# Nanobody mutations against a Lachnospiraceae cation transporter

A phenylalanine on a helix marks this site on a cation transporter from unclassified Lachnospiraceae. A leucine sits beside it, and aspartates lie in the nearby loops. Every structure here is modelled, and every gain, loss or preservation of binding is computed rather than measured.

The target sequence: MKKTFILEDLDCAHCAQKIEDKVASFDGVSNCKVTFLTQKLVYDVEDDKDKEVEEKMRKFVKETEPDVTVKKA

The starting nanobody: QVQLVESGGGLVQPGRSLRLSCAASGYAVSEHSMAWYRQAPGKQRELVASIFRRGSTAYADSVKGRFTISRDNGKNTVYLQMNSLKPEDTAVYYCNVLHSSYWGQGTQVTVSS

Folding the sequences together gives this model.
Amino acid sequence: MKKTFILEDLDCAHCAQKIEDKVASFDGVSNCKVTFLTQKLVYDVEDDKDKEVEEKMRKFVKETEPDVTVKKA
Amino acid sequence: QVQLVESGGGLVQPGRSLRLSCAASGYAVSEHSMAWYRQAPGKQRELVASIFRRGSTAYADSVKGRFTISRDNGKNTVYLQMNSLKPEDTAVYYCNVLHSSYWGQGTQVTVSS
């Protein structure tokens, strides 16, 4: 399934790349892209891993970019 | 209740510059991420520049280095400085809150020799 999130207050392109690389590494994730211009995180995830991947993504963003709020688009 | 009015468009030769303005009412431009979009005939509207709440900016690759987004919080206005204009920049330009679905009339920019 395709998932889209807004990374509200994401404020640098390097930070966008870090999040993209980390989320792309999660098991069950494909086609992961973070676009700094739009502040969007988009990925495809296996249906049975959707919640696990979202939890790991939210944890990583909170740990590495505490000023960013993850909102479902 | 929110109103955004774009202005400053026109017909210019390639290589010239224009500055677009977006006057907002209904809320403060400083409290939102603001963006400029454009739509050429027969194409989908595309985002070309963003200025985020904390002041950082981002640009589409097609305009990077040529366009500069800025804002003046005292005038409640967002700007797009467009330098080195090319015929492919021809479009109606719109400003908006990033990801908002409300659209004004826009301002036409035509780059033609």
């Amino acid at each position: 399934m395709k998932k889209t999130f807004i990374l509200e207050d994401l404020d640098c392109a390097h930070c966008a790349q870090k999040i993209e690389d980390k989320v792309a590494s999660f098991d069950g994730v494909s086609n992961c892209k973070v676009t700094f211009l739009t502040q969007k995180l988009v990925y495809d995830v296996e249906d049975d891993k959707d919640k696990e991947v979202e939890e790991k993504m939210r944890k990583f963003v909170k740990e590495t970019e505490p000023d960013v709020t993850v909102k479902k688009a | 209740q929110v109103q955004l009015v774009e202005s400053g468009g026109g017909l210019v030769q390639p290589g010239r510059s224009l500055r677009l303005s977006c006057a907002a009412s209904g809320y403060a431009v400083s409290e939102h991420s603001m963006a400029w979009y454009r739509q050429a005939p027969g194409k989908q509207r595309e985002l070309v520049a963003s200025i985020f709440r904390r002041g950082s900016t981002a640009y589409a690759d097609s305009v990077k280095g040529r366009f500069t987004i800025s804002r003046d919080n005292g005038k409640n206005t967002v700007y797009l400085q467009m330098n080195s204009l090319k015929p492919e920049d021809t479009a109606v330009y719109y400003c908006n809150v990033l990801h908002s679905s409300y659209w004004g009339q826009g301002t036409q920019v035509t780059v033609s020799s």

Numbering runs sequentially along each chain and follows no antibody scheme. Target residues are always marked as such, and all others belong to the nanobody. At the start, CDR2 faces target F36 and L37 on the helix and target D9, D11 and D67 in the loops, while CDR3 reaches target I6 on a strand. Each step mutates the working design, the best one so far.

1. What does S50I/R54Y do in CDR2? Predicted affinity falls sharply. In the working design, S50 hydrogen-bonds to the backbone of target L37, and R54 forms a salt bridge with target D67. Isoleucine has no hydroxyl and tyrosine no charge, but the variant has no reliable modelled position to show which change matters.

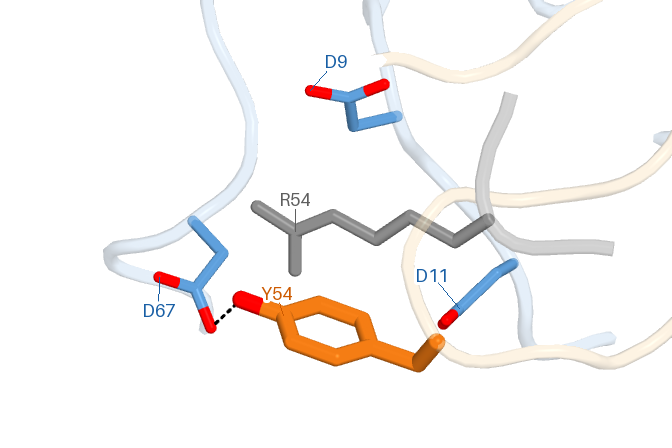
R54Y near target D9, D11 and D67, with the old side chain gray, the new one orange and target residues blue. Only one of the repeated predictions is pictured each time, with dashes for its possible hydrogen bonds; the text counts only contacts that most of the models share.

2. How does F52L/R53Y, also in CDR2, fare? It is predicted to destabilize the complex greatly. F52 lies against target F36, L37 and Q39, while R53 pairs with target D9. The new contacts are uncertain, and losing either the ring at 52 or the charge at 53 could be responsible.

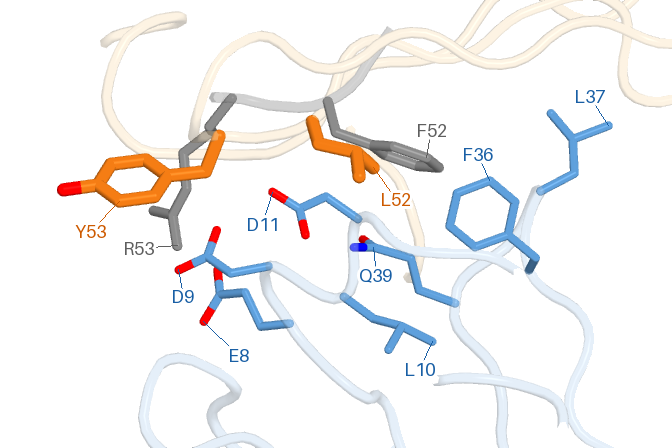
F52L/R53Y with target D9, F36, L37 and Q39.

3. What about R53K alone? Predicted affinity is about the same, and the working design keeps its arginine. Lysine preserves the salt bridge and also rests against target D9, which suggests that either positive side chain suits this aspartate.

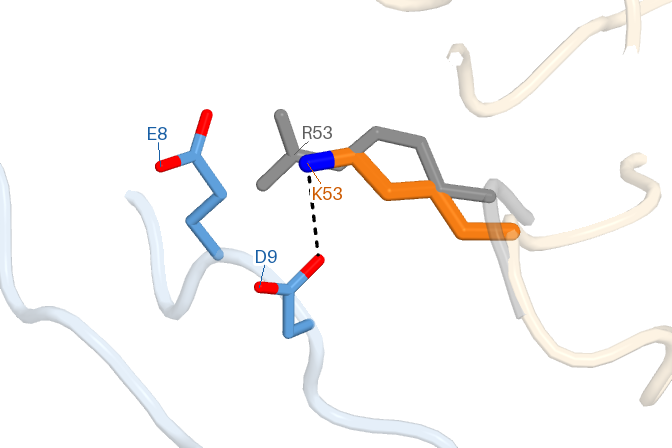
R53K beside target E8 and D9.

4. What happens with F52Y/L98R, spanning CDR2 and CDR3? Predicted affinity drops steeply. The pair adds a hydroxyl to the ring facing target F36 and L37, and a charge where L98 grazes target L37, T38 and Q39. Either may be too polar for this patch, though the variant cannot be placed with confidence.

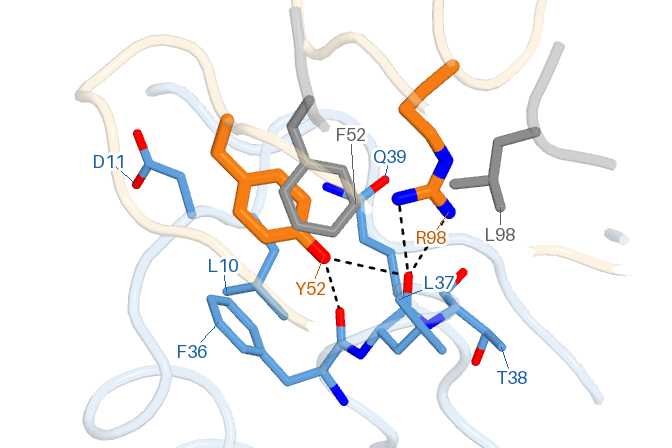
F52Y/L98R with target F36, L37, T38 and Q39.

5. How does the complex respond to F52L/S56G in CDR2? A large destabilization is predicted, with no dependable binding geometry. Leucine may cover target F36 less well than the aromatic ring does. Glycine removes the side chain at a position touching target D11 and could also loosen the loop.

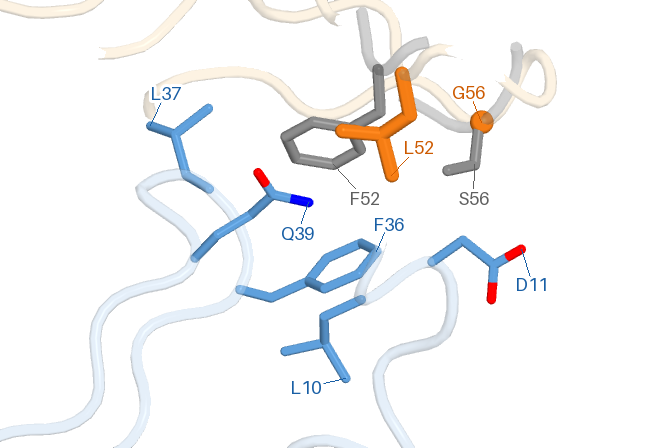
F52L/S56G with target D11, F36, L37 and Q39.

6. What if both CDR2 arginines become lysine, in R53K/R54K? Predicted affinity holds roughly steady, and the pair is not adopted. The salt bridges to target D9 and D67 survive, although position 54 loses its close packing with target D67, as F52 does with target L37. Charge appears to count for more here than the shape of arginine.

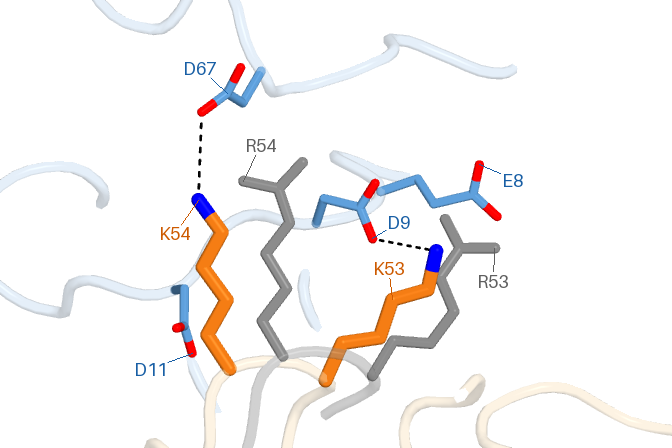
R53K/R54K with target E8, D9, D11 and D67.

7. What comes of F52Y/Y59W in CDR2? The pair is predicted to destabilize the complex severely. Y59 only brushes target L37, whereas F52 sits closely against target F36, L37 and Q39. The added hydroxyl or the bulkier tryptophan may fit poorly, but the modelled arrangement is too uncertain to tell.

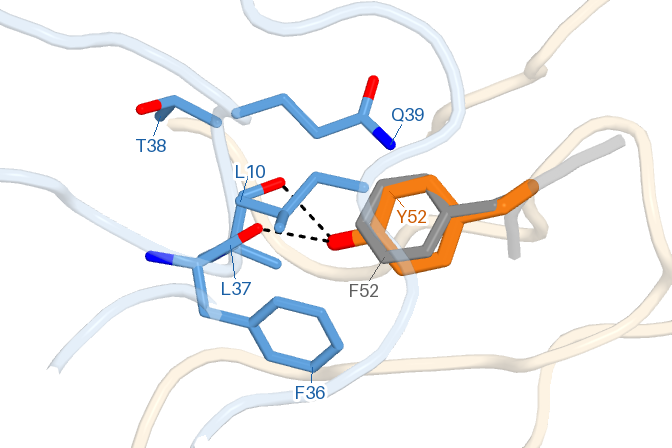
F52Y with target L10, F36, L37, T38 and Q39.

8. What is the effect of S33N/A58G, in CDR1 and CDR2? Predicted affinity falls a long way, and the new interface is unresolved. S33 makes light contact with target Q39, and A58 nestles against target F36 and L37. Losing the alanine methyl plausibly weakens hydrophobic packing, although the larger asparagine may contribute.

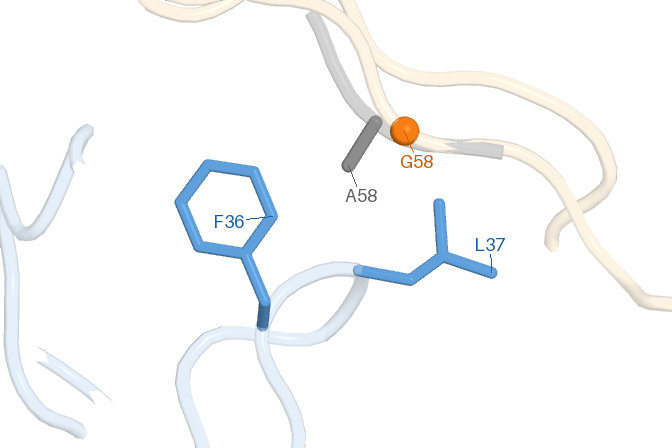
A58G beside target F36 and L37.

9. Where does A28T/F52Y lead? Predicted affinity falls, and no trustworthy placement emerges. A28 in CDR1 has no lasting contact with the target, so suspicion rests on the tyrosine hydroxyl near target F36 and L37. That remains an inference, since F52Y is not tested alone.

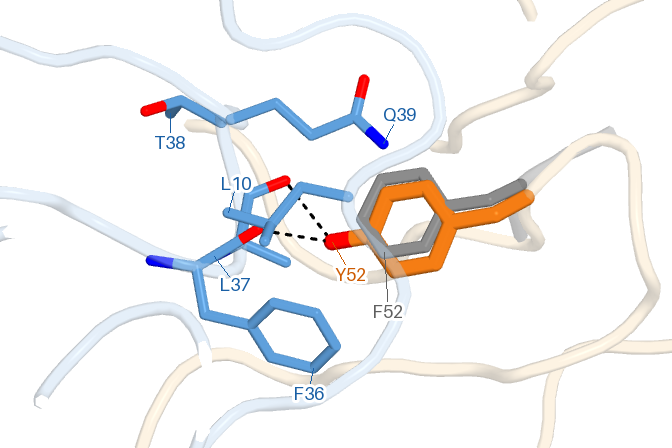
F52Y among target L10, F36, L37, T38 and Q39.

10. How does S50I/H99F, in CDR2 and CDR3, compare with the working design? It is predicted to destabilize the complex. H99 touches target I6, T38 and K40 and hydrogen-bonds to the backbone of target T38, much as S50 does to target L37. The variant's contacts are unclear, but neither new side chain can form such a bond, and isoleucine may crowd the helix.

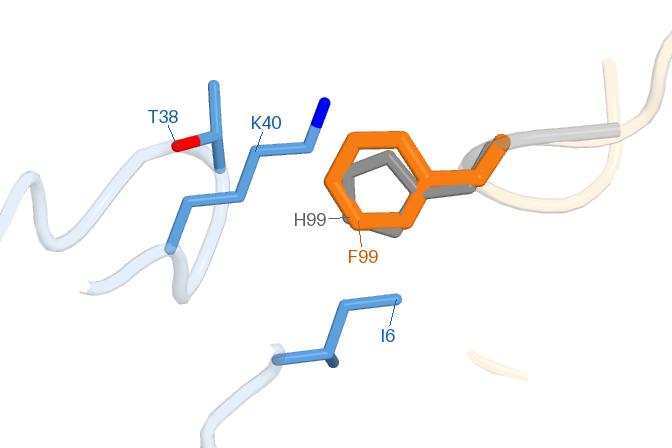
H99F laid onto the earlier design's pose, with target I6, T38 and K40.

11. What does L98N/H99Q do in CDR3? Predicted affinity declines sharply, leaving the nanobody's position in doubt. Asparagine puts a polar group where leucine skims target L37, T38 and Q39. Glutamine can still form hydrogen bonds, but may not reproduce the fit of the histidine ring against target I6.

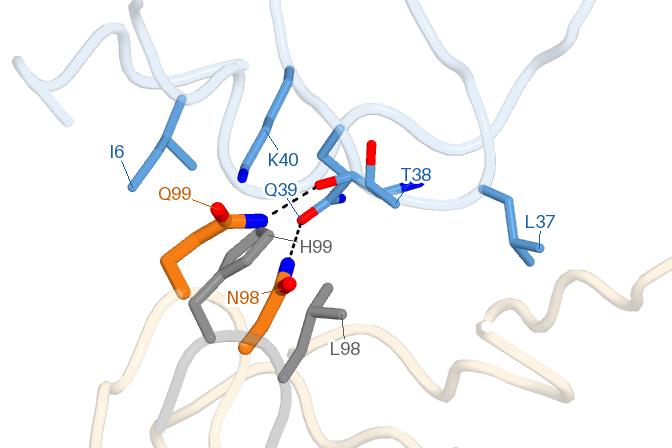
L98N/H99Q with target I6, L37, T38, Q39 and K40.

12. What follows from F52Y/S56N in CDR2? The complex is predicted to be less stable. F52 meets target F36, L37 and Q39, and S56 meets target D11. Larger polar groups at these positions may be costly to bury, though there is no reliable structure of the variant to confirm it.

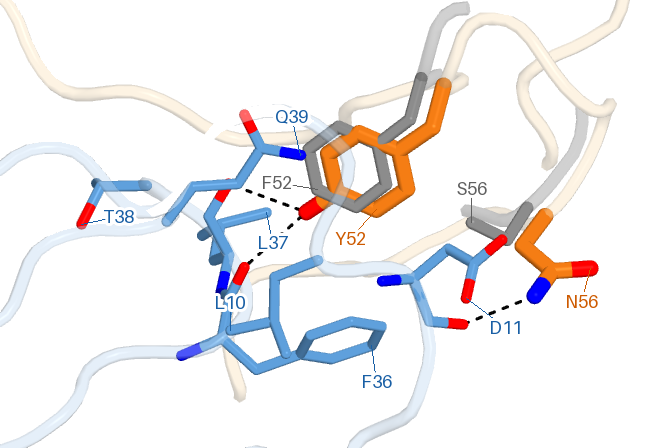
F52Y/S56N with target D11, F36, L37 and Q39.

13. How does R54K/H99E turn out? Predicted affinity falls heavily, and the variant finds no well-defined position. Lysine at 54 keeps the salt bridge to target D67 in step 6, so H99E is the likelier cause. It replaces the ring near target I6 and T38 and brings a negative charge to an already acidic site.

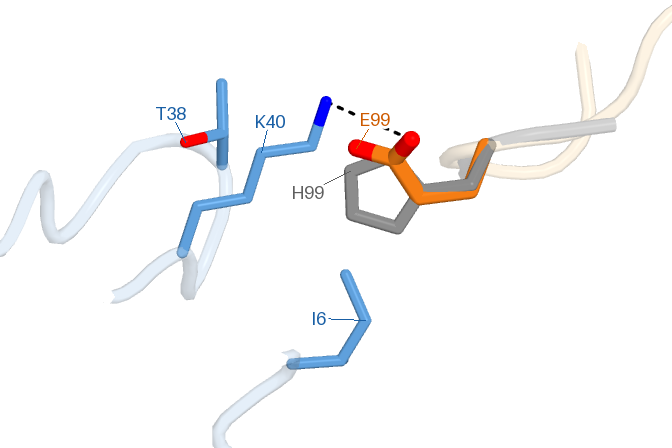
H99E with target I6, T38 and K40.

14. What happens when CDR2 takes S50R/A58L? Strong destabilization is predicted. Both original residues are small and close to the helix, S50 at the backbone of target L37 and A58 against target F36 and L37. There may be too little room for longer side chains, although their contacts cannot be established.

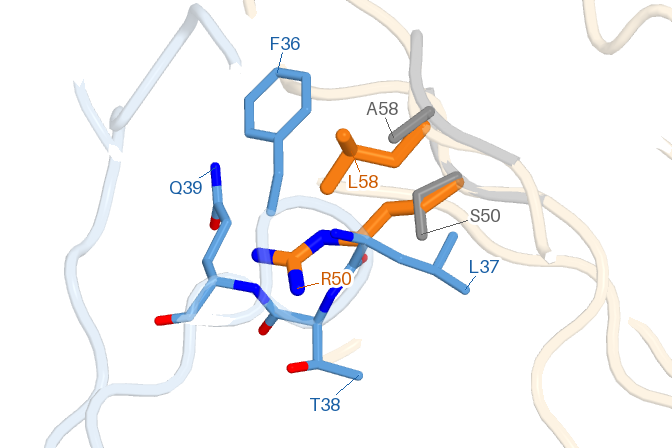
S50R/A58L laid onto the earlier design's pose, with target F36, L37, T38 and Q39.

15. What does S56V do on its own in CDR2? Predicted affinity rises, and the mutation enters the working design. Valine lies against target D11 as serine does, and F52 now reaches that residue too. The branched, nonpolar side chain probably gives a snugger fit beside the target loop. Even next to an aspartate, shape can matter more than a polar partner.

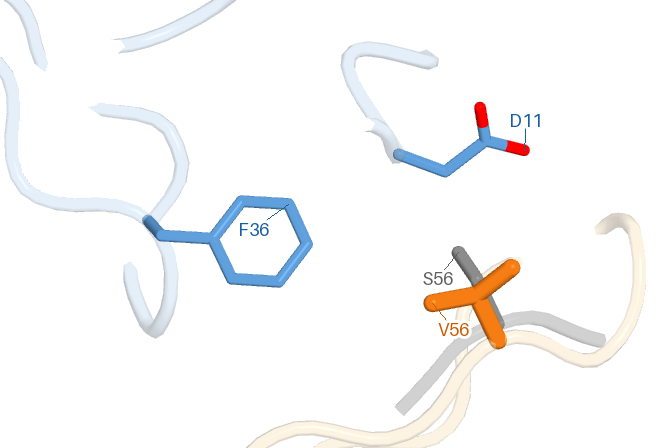
S56V beside target D11 and F36.

16. How does S50A/S100T, in CDR2 and CDR3, affect the new working design? It is predicted to stabilize the complex greatly, and both mutations are kept. A50 gives up the hydrogen bond to target L37 and only grazes it, while neither serine nor threonine at 100 has a steady contact. Elsewhere, H99 gains a hydrogen bond to target Q39 and loses its packing with target T38 and K40, and L98 loses its packing with target Q39. Alanine may be easier to bury, or threonine may reposition CDR3, but neither can be credited alone. The serine's bond appears dispensable, which points to bulk as the likelier problem with isoleucine and arginine at 50.

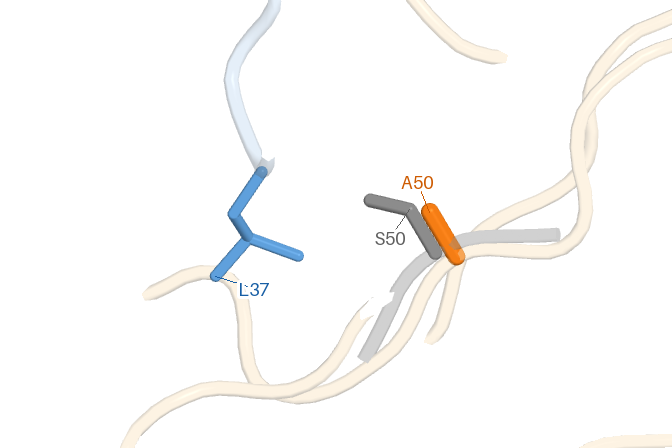
S50A beside target L37.

17. What results from H32S/S33G in CDR1? Predicted affinity goes up, and the pair is carried forward. Position 32 has no persistent target contact before or after, and glycine loses the faint touch that S33 makes with target D9. The contacts do not explain this gain.

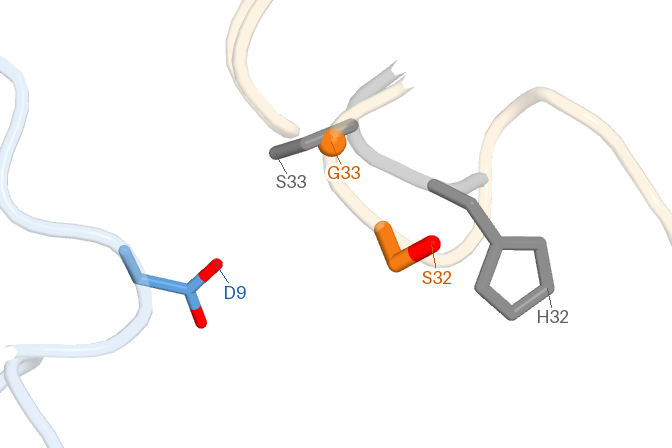
H32S/S33G with target D9.

18. What does F52M/V56N do in CDR2? Predicted affinity falls steeply, so the working design stays as it is. F52 fits against target D11, F36 and Q39, with V56 also against target D11. A flexible methionine and a polar asparagine may undo this shared packing, though the variant's placement is unreliable.

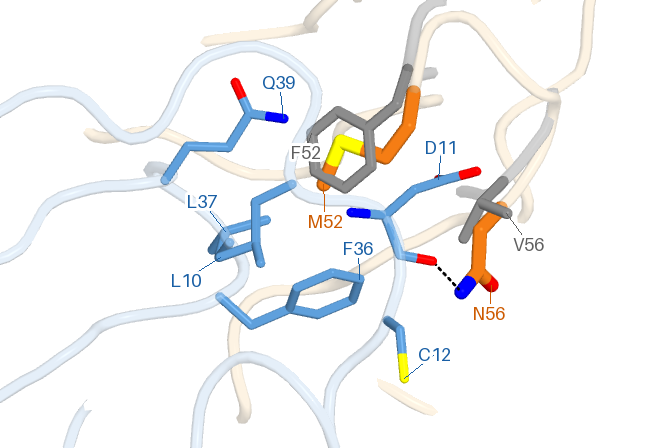
F52M/V56N with target D11, F36, L37 and Q39.

The best design overall comes from step 17 and carries H32S/S33G/S50A/S56V/S100T. Its predicted affinity is far above that of the start, and its interface is modelled with confidence.

Its sequence: QVQLVESGGGLVQPGRSLRLSCAASGYAVSESGMAWYRQAPGKQRELVAAIFRRGVTAYADSVKGRFTISRDNGKNTVYLQMNSLKPEDTAVYYCNVLHTSYWGQGTQVTVSS

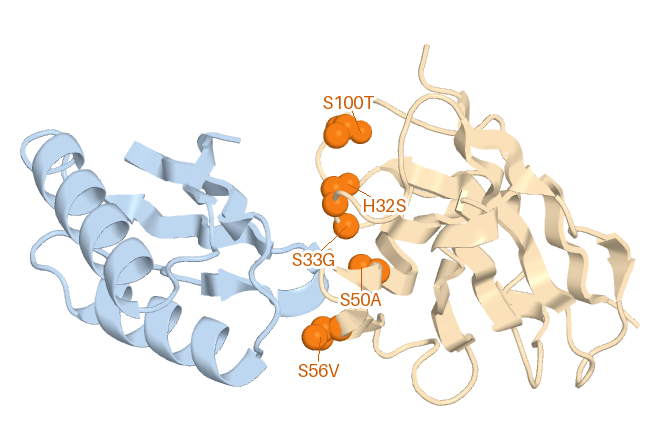
The whole final complex, with the target pale blue, the nanobody pale orange and the side chains that differ from the start as orange spheres.

Against this target, the predictions favor a compact nonpolar center. F52 meets target D11, F36 and Q39, V56 joins it at target D11, A58 fits against target F36 and L37, and framework L47 covers target L37 and T38. Beside this center they favor positive charges, with R53 paired to target D9 and R54 to target D11 and D67. Lysine serves about equally well at both positions in the starting design. In CDR3 they favor histidine at 99, touching target I6 and hydrogen-bonding to target Q39. Alanine at 50 with threonine at 100, and serine at 32 with glycine at 33, are favored as pairs despite having little direct contact.

The predictions argue against replacing F52 or H99, adding bulk at 50, changing the size of A58, removing the charge at 53 or 54, placing glycine or asparagine at 56, or making 98 polar. Each of these warnings rests on paired mutations, so the share of any single change remains uncertain.